Substitutions in an antibody Fv against a PqqD family protein

The target was a PqqD family protein from Bacillaceae: MLLNEELARDCFYQVNKENTCKELNSQMYIWNQQNNTYYKIGEIGTVIWEYCKYPISEQQIVAMLMEDYEVSKEECEQQVEYFLAELLADNLLVKVDLKGCLE

The starting Fv, with VH and VL each numbered sequentially, was: VH: EVQLVQSGAEVKKPGSSVKVSCKASGGTFRNYAISWVRQAPGQGLEWMGGINPLYGTTNYAQKFQGRVTITADESTSTAYMELSSLRSEDTAVYYCARGRNLTLPFLFDSWGQGTLVTVSS VL: NFMLTQPHSVSESPGKTVTISCTRSSGSEEFLLVYWYQQRPGSAPTTVIYRINERPSGVPDRFSGSIDSSSNSASLTISGLKTEDEADYYCQSLDFDRDAAVFGGGTKLTVL

The two are predicted to dock like this:
């Protein structure tokens, strides 16, 4: 049954190691040397990027951010989800295949 | 699909203000930066400023600082540009342009149709 | 402050290849990001090159971009020219100091 396949599995994310984080005039960027493009992030995006140096789930990122920043869980989840989706779309992060995450 | 639809042409007198709207459809409005770019007759493109709708933060070209105000209303998915103290040199087509996302705010992958503002006495 | 300099006009015959240059007046080569836009008469601009050589869906592969870091310049190359390519072309880069977009002056392409 398709509903039995809804058992939660964490998807894990990791930086695409071809990219580096840089500070340019007090603004933080991810530099992709393949396309010579600077992706504007910020202090929070930098923190998330650092977390993603090892495989990490969205839930883990949210938990770690909420320990250091005053934000509601719902707001944090929404912003983290959007940020990860943006970085995935531009190949700055990759999904890590753990326990059927891509299923 | 993404579309940016701007308000209609306007004729203004010197010293007045104009407010141009840009309604976005497609995607989640707060996930995209909106910029305003103008083009005087026979001239090139000139960036005026932009807004990050998620936080409401704005940035303006030095030339327009103090005369331009850019705002956004997520409930209507509409960005606005207001230019005050109009002069004849402000006669131009005004475009809104959407950045690909908030990390690439200046990669303009969608443009409005343009709004002609004519400033004449 | 920097400026992006483009030739005012270029012309070439159908089927041939044209190259439009975009030169940054100052700044480091490692920060030369360039996007390219096409504007046909009476129309809004459209993107033809996202980054160095990435095209949006629907842009023919005869449009290509390149960067020459040693000359602090970028080029848009259009091969197999068609009459429909007749338009103004703008390069655009970023001023990181001012967090602003900067456009070149534009190049009018005439297809004979």
């Amino acid at each position: 049954m398709l509903l039995n396949e809804e058992l939660a599995r964490d998807c894990f994310y990791q930086v695409n190691k071809e990219n580096t984080c840089k500070e340019l005039n007090s603004q933080m960027y991810i530099w992709n040397q393949q396309n010579n493009t600077y992706y504007k992030i910020g202090e929070i995006g930098t923190v998330i990027w650092e977390y993603c140096k090892y495989p990490i789930s969205e839930q883990q990122i949210v938990a770690m951010l909420m320990e250091d920043y005053e934000v509601s869980k719902e707001e944090c989840e929404q912003q983290v989800e959007y940020f990860l989706a943006e970085l995935l779309a531009d190949n700055l992060l990759v999904k890590v295949d753990l326990k059927g995450c891509l299923e | 699909e993404v579309q940016l639809v701007q308000s209609g042409a306007e004729v203004k007198k010197p010293g007045s203000s104009v407010k141009v709207s840009c309604k976005a459809s497609g995607g989640t409005f707060r996930n995209y930066a909106i910029s305003w770019v103008r083009q005087a007759p026979g001239q090139g493109l000139e960036w005026m400023g932009g807004i990050n709708p998620l936080y409401g933060t704005t940035n303006y070209a030095q030339k327009f600082q103090g005369r331009v105000t850019i705002t956004a209303d997520e409930s209507t998915s509409t960005a606005y540009m207001e230019l005050s103290s109009l002069r004849s040199e402000d006669t131009a087509v005004y475009y809104c342009a959407r950045g690909r996302n908030l990390t690439l705010p200046f990669l303009f992958d969608s443009w409005g149709q343009g709004t002609l503002v004519t400033v004449s006495s | 402050n920097f400026m992006l300099t483009q030739p005012h006009s270029v012309s070439e015959s159908p089927g041939k290849t044209v190259t439009i240059s975009c030169t940054r007046s100052s700044g480091s080569e490692e920060f030369l990001l360039v996007y390219w836009y096409q504007q046909r008469p009476g129309s809004a601009p459209t993107t033809v090159i996202y980054r160095i050589n990435e095209r949006p869906s629907g842009v023919p592969d005869r449009f290509s971009g390149s960067i020459d870091s040693s000359s602090n310049s970028a080029s848009l190359t259009i091969s197999g020219l068609k009459t429909e390519d007749e338009a103004d072309y703008y390069c655009q880069s970023l001023d990181f100091d001012r967090d602003a977009a900067v456009f070149g002056g534009g190049t009018k392409l005439t297809v004979l």

All structures and effects on binding were computed, and none was measured experimentally.

1. After VH Arg100 to Asp, VH Leu102 to Gly and VL Arg51 to Ile, the predicted affinity was far lower. VL Arg51, in CDR-L2, had formed a salt bridge with target Asp90 and hydrogen bonds to Thr37 and Tyr39, which isoleucine cannot supply. The two CDR-H3 residues had only grazed the target. The mutant could not be placed reliably, leaving the cause uncertain.

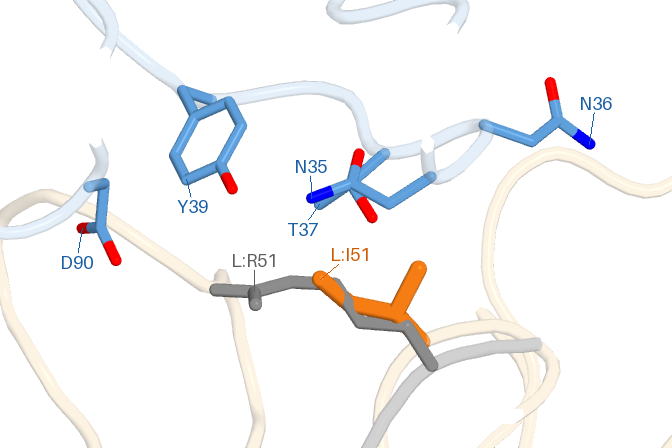
VL Arg51 to Ile is overlaid near target Thr37, Tyr39 and Asp90, with the old side chain gray, the new one orange and target residues blue. The close-ups each come from a single predicted structure, whose polar contacts are dashed; a bond that most other predictions lack is treated as absent in the text.

2. In terms of binding, VL Leu33 to Val and VL Arg98 to Leu presumably made the mutant superior, and it became the parent sequence. In CDR-L1, Leu33 had rested against target Thr37, whereas valine met Tyr38, and VL Phe31 gained a backbone hydrogen bond to that tyrosine. The shorter side chain may have let the loop settle. VL position 98 made no lasting contact either way.

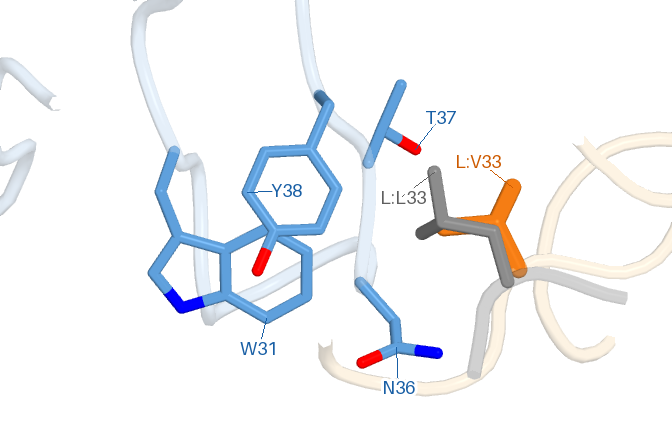
VL Leu33 to Val is shown beside target Thr37 and Tyr38.

3. Computed affinity following VH Asn101 to Leu, VL Glu30 to Phe and VL Val33 to Leu turned out far lower. The old residues had touched target Glu86, Leu24 and Tyr38, respectively. No dependable complex emerged, so the exchange of two polar side chains for hydrophobic ones was only a possible explanation.

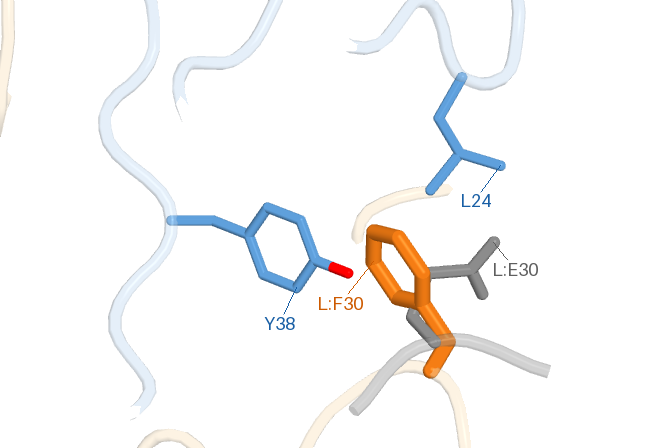
VL Glu30 to Phe is shown beside target Leu24 and Tyr38.

4. After VH Leu102 to Asn, VL Arg51 to Lys, VL Phe96 to Trp and VL Asp97 to Tyr, the predicted affinity was much lower, with no credible binding mode. Lysine kept the charge but may not have reproduced arginine's bonds to target Tyr39 and Asp90. Larger rings in CDR-L3 could also have disturbed the fit of VL Phe96 against target Leu24, Tyr29 and Tyr38.

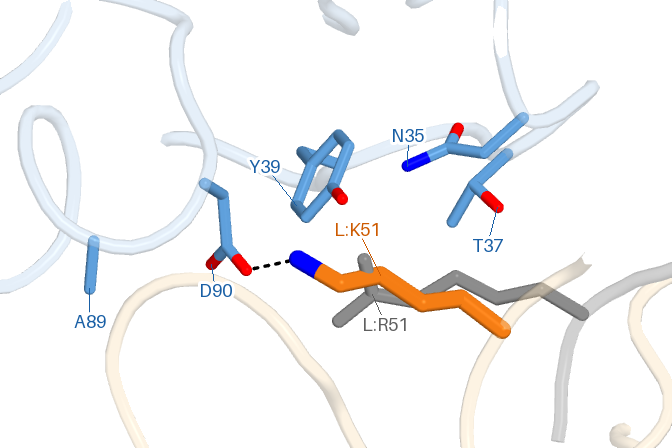
VL Arg51 to Lys is shown near target Asn35, Tyr39 and Asp90.

5. VH Thr103 to Leu and VL Arg51 to Ser made the mutant superior in predicted binding, and both were carried forward. Threonine had touched target Tyr39 and Lys40. Leucine kept the backbone hydrogen bond to Lys40 and reached further, to Ile41, Phe83, Glu86 and Leu87. Serine gave up the salt bridge to target Asp90 and bonded to the Asn35 backbone. Filling a largely hydrophobic pocket plausibly outweighed that loss, although neither substitution was tested alone.

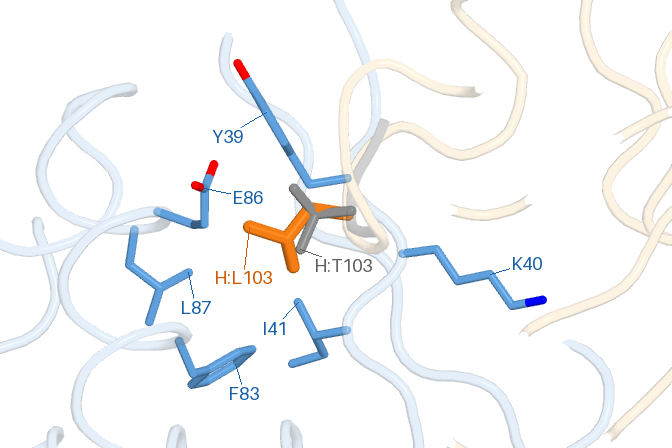
VH Thr103 to Leu is shown among target Tyr39, Ile41, Phe83 and Leu87.

6. Modelled affinity following VH Leu103 to Glu and VL Asp99 to Met turned out far lower, and the mutant found no reliable placement. Glutamate would have brought a charge into the hydrophobic pocket, next to the like charge of target Glu86. Methionine could not maintain the salt bridge from VL Asp99 to target Lys40.

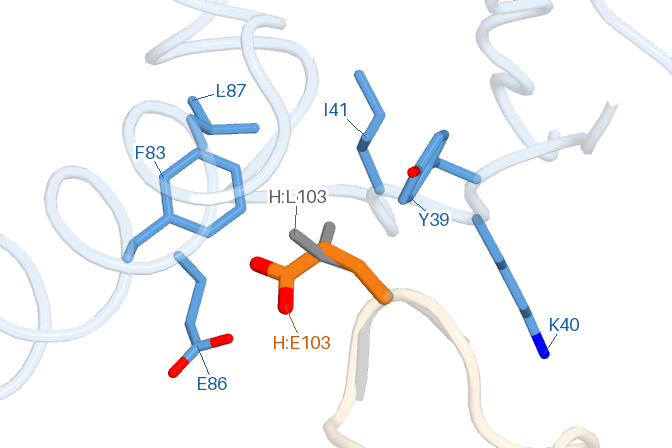
VH Leu103 to Glu is overlaid near target Ile41, Phe83 and Glu86.

7. After VH Asn101 to Leu, VH Leu103 to Thr, VL Glu30 to Phe and VL Asp99 to Lys, the expected affinity was far lower. The two VL carboxylates had paired with target Lys22 and Lys40, and VH Asn101 had hydrogen-bonded to target Glu86. Removing these groups while shrinking the pocket residue probably explained why no convincing complex formed.

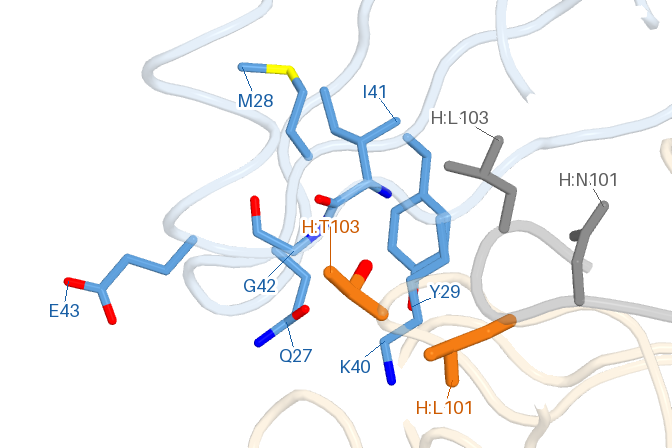
VH Leu103 to Thr and VH Asn101 to Leu are overlaid with target Tyr29, Lys40, Ile41 and Glu43.

8. For binding the target, VH Leu103 to Ala and VL Leu32 to Thr presumably made the mutant far inferior to the parent sequence. No trustworthy structure resulted. VL Leu32 had only brushed target Asn36, so the likelier cause was that alanine's methyl group could not fill the space leucine had occupied.

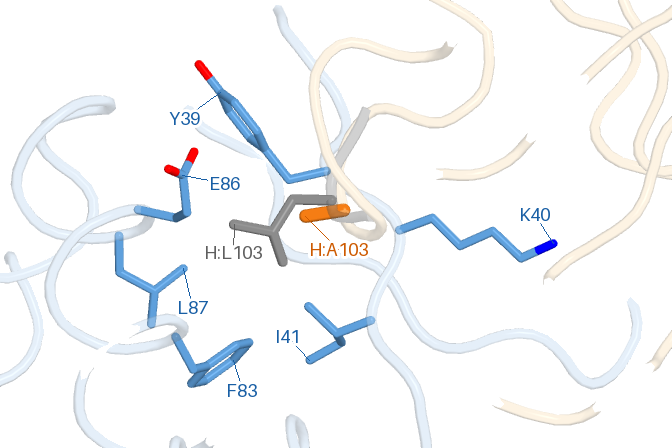
VH Leu103 to Ala is shown among target Tyr39, Ile41, Phe83 and Leu87.

9. Predicted affinity following VH Leu54 to Ile, VL Glu30 to Ile and VL Asp99 to Lys turned out much lower. The Fv sat differently, with VL Ile30 against target Ile44, Tyr69 and Val71 and the other two new residues making no stable contact. The lost salt bridges to target Lys22 and Lys40 may have helped to orient the parent sequence.

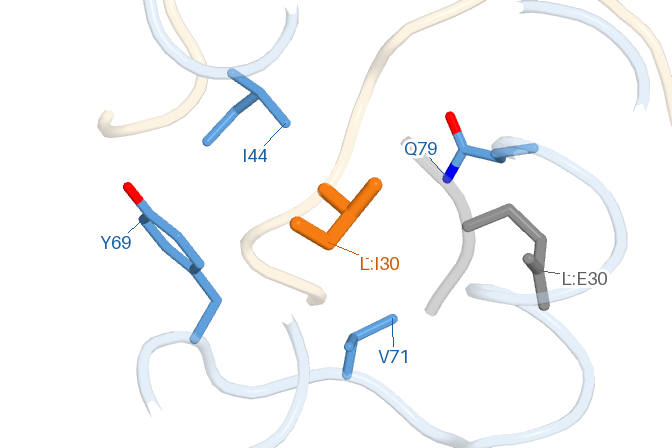
VL Glu30 to Ile is overlaid near target Ile44, Tyr69, Val71 and Gln79.

10. After VH Leu103 to Tyr, VL Val33 to His, VL Ile52 to Tyr and VL Phe96 to Val, the computed affinity was higher, and this mutant became the parent sequence. VH Tyr103 occupied the pocket and added contact with target Tyr82, while CDR-H2 engaged target Gln79. VL His33 bonded to the target Tyr38 backbone, VL Tyr52 reached target Asn35, and VL Val96 kept phenylalanine's partners. Broader coverage of the target helix may have outweighed a few lost VL contacts.

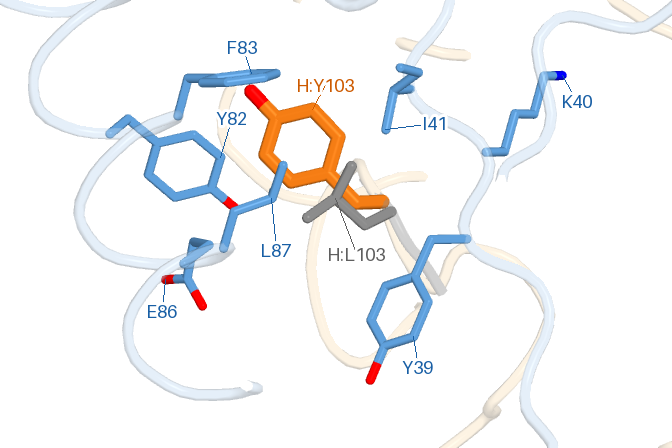
VH Leu103 to Tyr is shown among target Ile41, Tyr82, Phe83 and Leu87.

11. VL His33 to Val and VL Asp99 to Trp left predicted binding on par with the parent sequence, which was retained. Valine lost the hydrogen bond to the target Tyr38 backbone but touched Trp31. Tryptophan replaced the salt bridge with packing against target Tyr29, Tyr38 and Lys40. New nonpolar contact apparently offset the missing polar bonds.

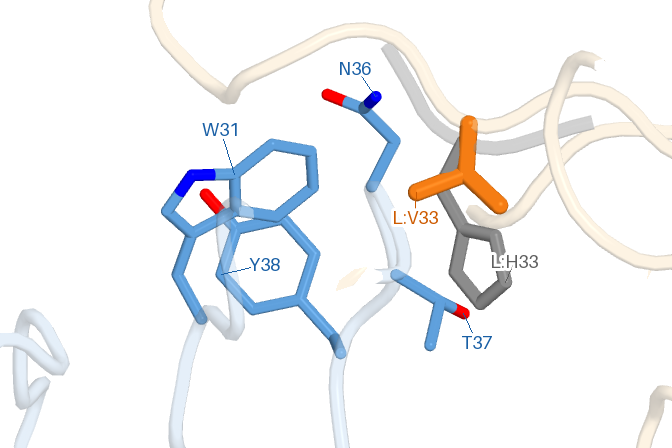
VL His33 to Val is shown beside target Trp31, Thr37 and Tyr38.

12. Modelled affinity following VH Leu102 to Tyr, VL Val96 to Met and VL Asp99 to Asn turned out far lower. The old residues had engaged target Tyr82, the patch around Leu24, and Lys40, respectively, but none of the new ones held a contact. The Fv shifted, and CDR-H1 and CDR-H2 let go of the helix. Added bulk or lost charge could have been responsible.

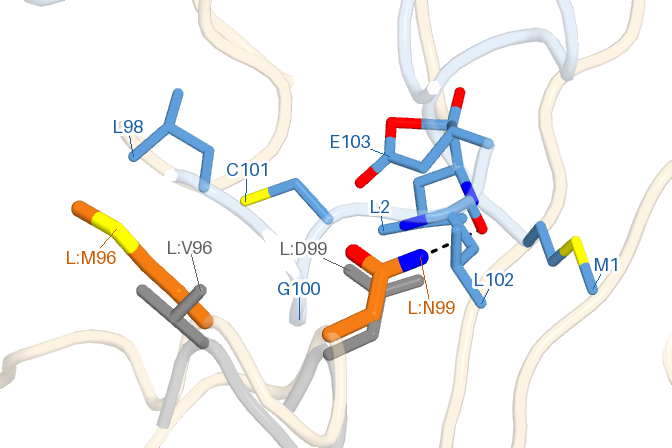
VL Val96 to Met and VL Asp99 to Asn are overlaid near target Met1, Leu2, Leu98 and Cys101.

13. After VH Leu102 to Ile, VH Phe106 to Leu, VL Ser51 to Leu and VL Tyr52 to Lys, the predicted affinity was much lower. Isoleucine preserved the contacts with target Tyr82, and VH Phe106 had scarcely reached the target. Hydrogen bonds from VL Ser51 to target Thr37 and from VH Tyr55 to target Gln79 disappeared, as did the contact of VL position 52 with target Asn36. These modest changes did not fully explain so large a drop.

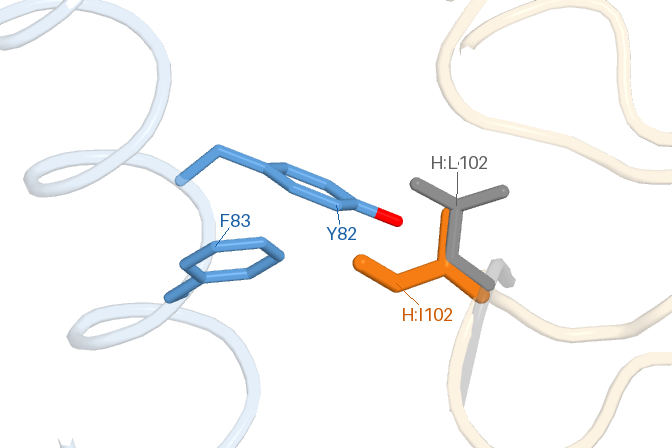
VH Leu102 to Ile is shown beside target Tyr82 and Phe83.

14. In terms of binding, VH Asn31 to Phe, VH Tyr103 to Glu, VL Ser51 to Tyr and VL Val96 to Leu presumably made the mutant far inferior. It could not be positioned with confidence. Glutamate again seemed ill suited to the pocket, though bulky rings might also have crowded target Tyr82 and Thr37, the former partners of VH Asn31 and VL Ser51.

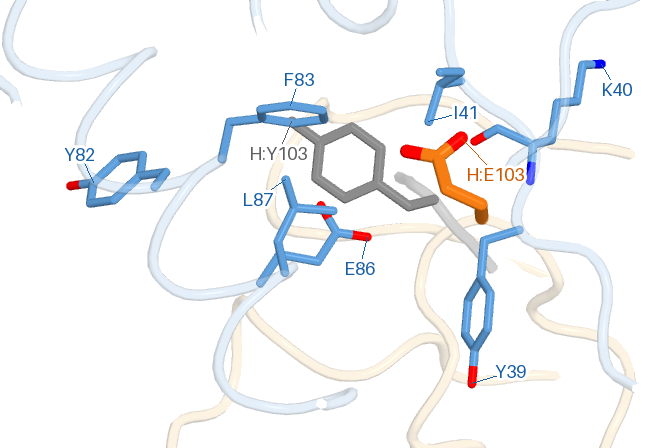
VH Tyr103 to Glu is shown among target Ile41, Phe83, Glu86 and Leu87.

15. Expected affinity following VH Tyr103 to Thr and VL Asp99 to Lys turned out far lower, with no well-defined complex. Threonine probably left much of the pocket empty, and lysine would have faced the like charge of target Lys40 where aspartate had formed a salt bridge.

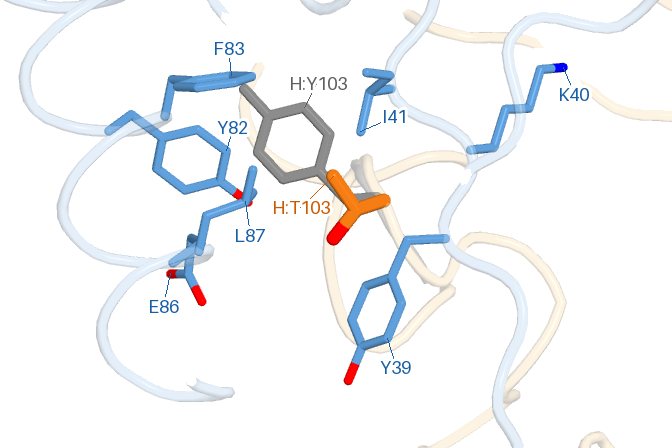
VH Tyr103 to Thr is overlaid near target Lys40, Tyr82 and Phe83.

16. After VL His33 to Glu, VL Tyr52 to Ile and VL Val96 to Phe, the predicted affinity was higher, and all three entered the parent sequence. Glutamate kept the hydrogen bond to the target Tyr38 backbone, and isoleucine still touched Asn36. Phenylalanine covered target Leu24, Tyr29 and Tyr38, and both it and VL Asp97 gained backbone hydrogen bonds to target Asn25. VL Glu30 again paired with target Lys22, suggesting that the VL loops were better seated.

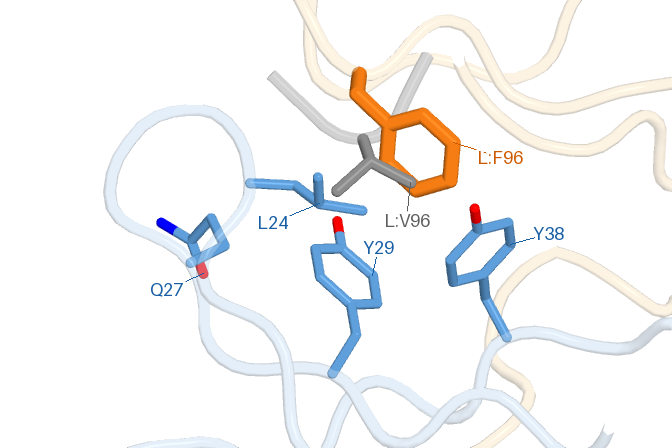
VL Val96 to Phe is shown beside target Leu24, Tyr29 and Tyr38.

17. VH Arg30 to Ser, VH Leu102 to Tyr and VH Tyr103 to Thr made the mutant far inferior in computed binding, and its placement was uncertain. Serine could not replace arginine's salt bridge to target Glu75, and the other substitutions probably disrupted packing around target Tyr82. Threonine had been tolerated in the starting Fv, perhaps because VL Arg51 then supplied additional bonds.

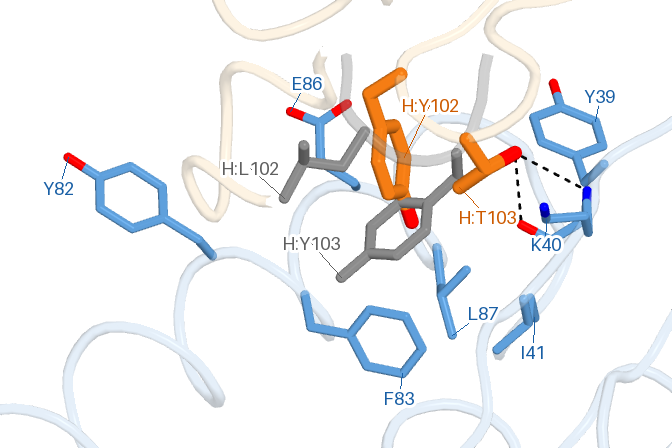
VH Tyr103 to Thr and VH Leu102 to Tyr are shown near target Lys40, Tyr82 and Glu86.

18. Predicted affinity following VH Tyr55 to Phe, VH Leu102 to Pro and VH Tyr103 to Gly turned out far lower, without a reliable complex. Phenylalanine lacked the hydroxyl to bond with target Gln79, and glycine offered the pocket no side chain. Proline may also have distorted the CDR-H3 backbone, which had bonded to target Tyr82 and Lys40.

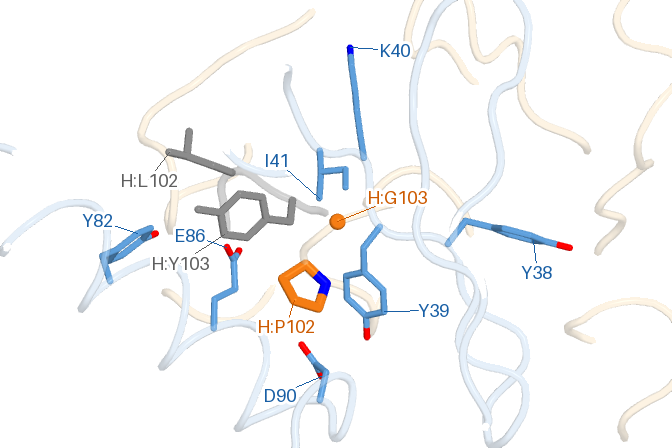
VH Tyr103 to Gly and VH Leu102 to Pro are shown near target Lys40, Ile41 and Tyr82.

The best design was mutant 16, predicted to bind far better than the start and differing from it by VH Tyr103, VL Glu33, VL Ser51 and VL Leu98: VH: EVQLVQSGAEVKKPGSSVKVSCKASGGTFRNYAISWVRQAPGQGLEWMGGINPLYGTTNYAQKFQGRVTITADESTSTAYMELSSLRSEDTAVYYCARGRNLYLPFLFDSWGQGTLVTVSS VL: NFMLTQPHSVSESPGKTVTISCTRSSGSEEFLEVYWYQQRPGSAPTTVIYSINERPSGVPDRFSGSIDSSSNSASLTISGLKTEDEADYYCQSLDFDLDAAVFGGGTKLTVL

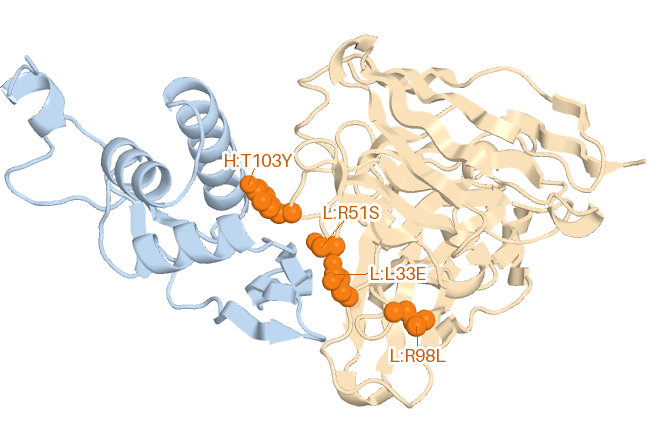
The whole complex shows the target in pale blue and the Fv in pale orange, with side chains that differ from the start as orange spheres.

The predictions favored a large hydrophobic or aromatic residue at VH position 103, bonded through its backbone to target Lys40 and filling the pocket lined by Ile41, Phe83 and Leu87. Around it, VH Arg30, Asn31, Leu54, Tyr55, Asn101 and Leu102 held the target helix from Glu75 to Glu86 through polar bonds and packing.

In VL, they favored acidic residues at positions 30 and 99 facing target Lys22 and Lys40, although one mutant tolerated tryptophan at 99. The best combination also had VL Phe31 and Phe96 against target Tyr38, a side chain at VL 33 able to hydrogen-bond to that residue's backbone, and a small polar residue at VL 51. Small or acidic residues at VH 103, tyrosine at VH 102, hydrophobic residues at VL 30 and lysine at VL 99 accompanied large predicted losses and appeared best avoided. Because every mutant combined substitutions, these preferences at single positions remained inferences.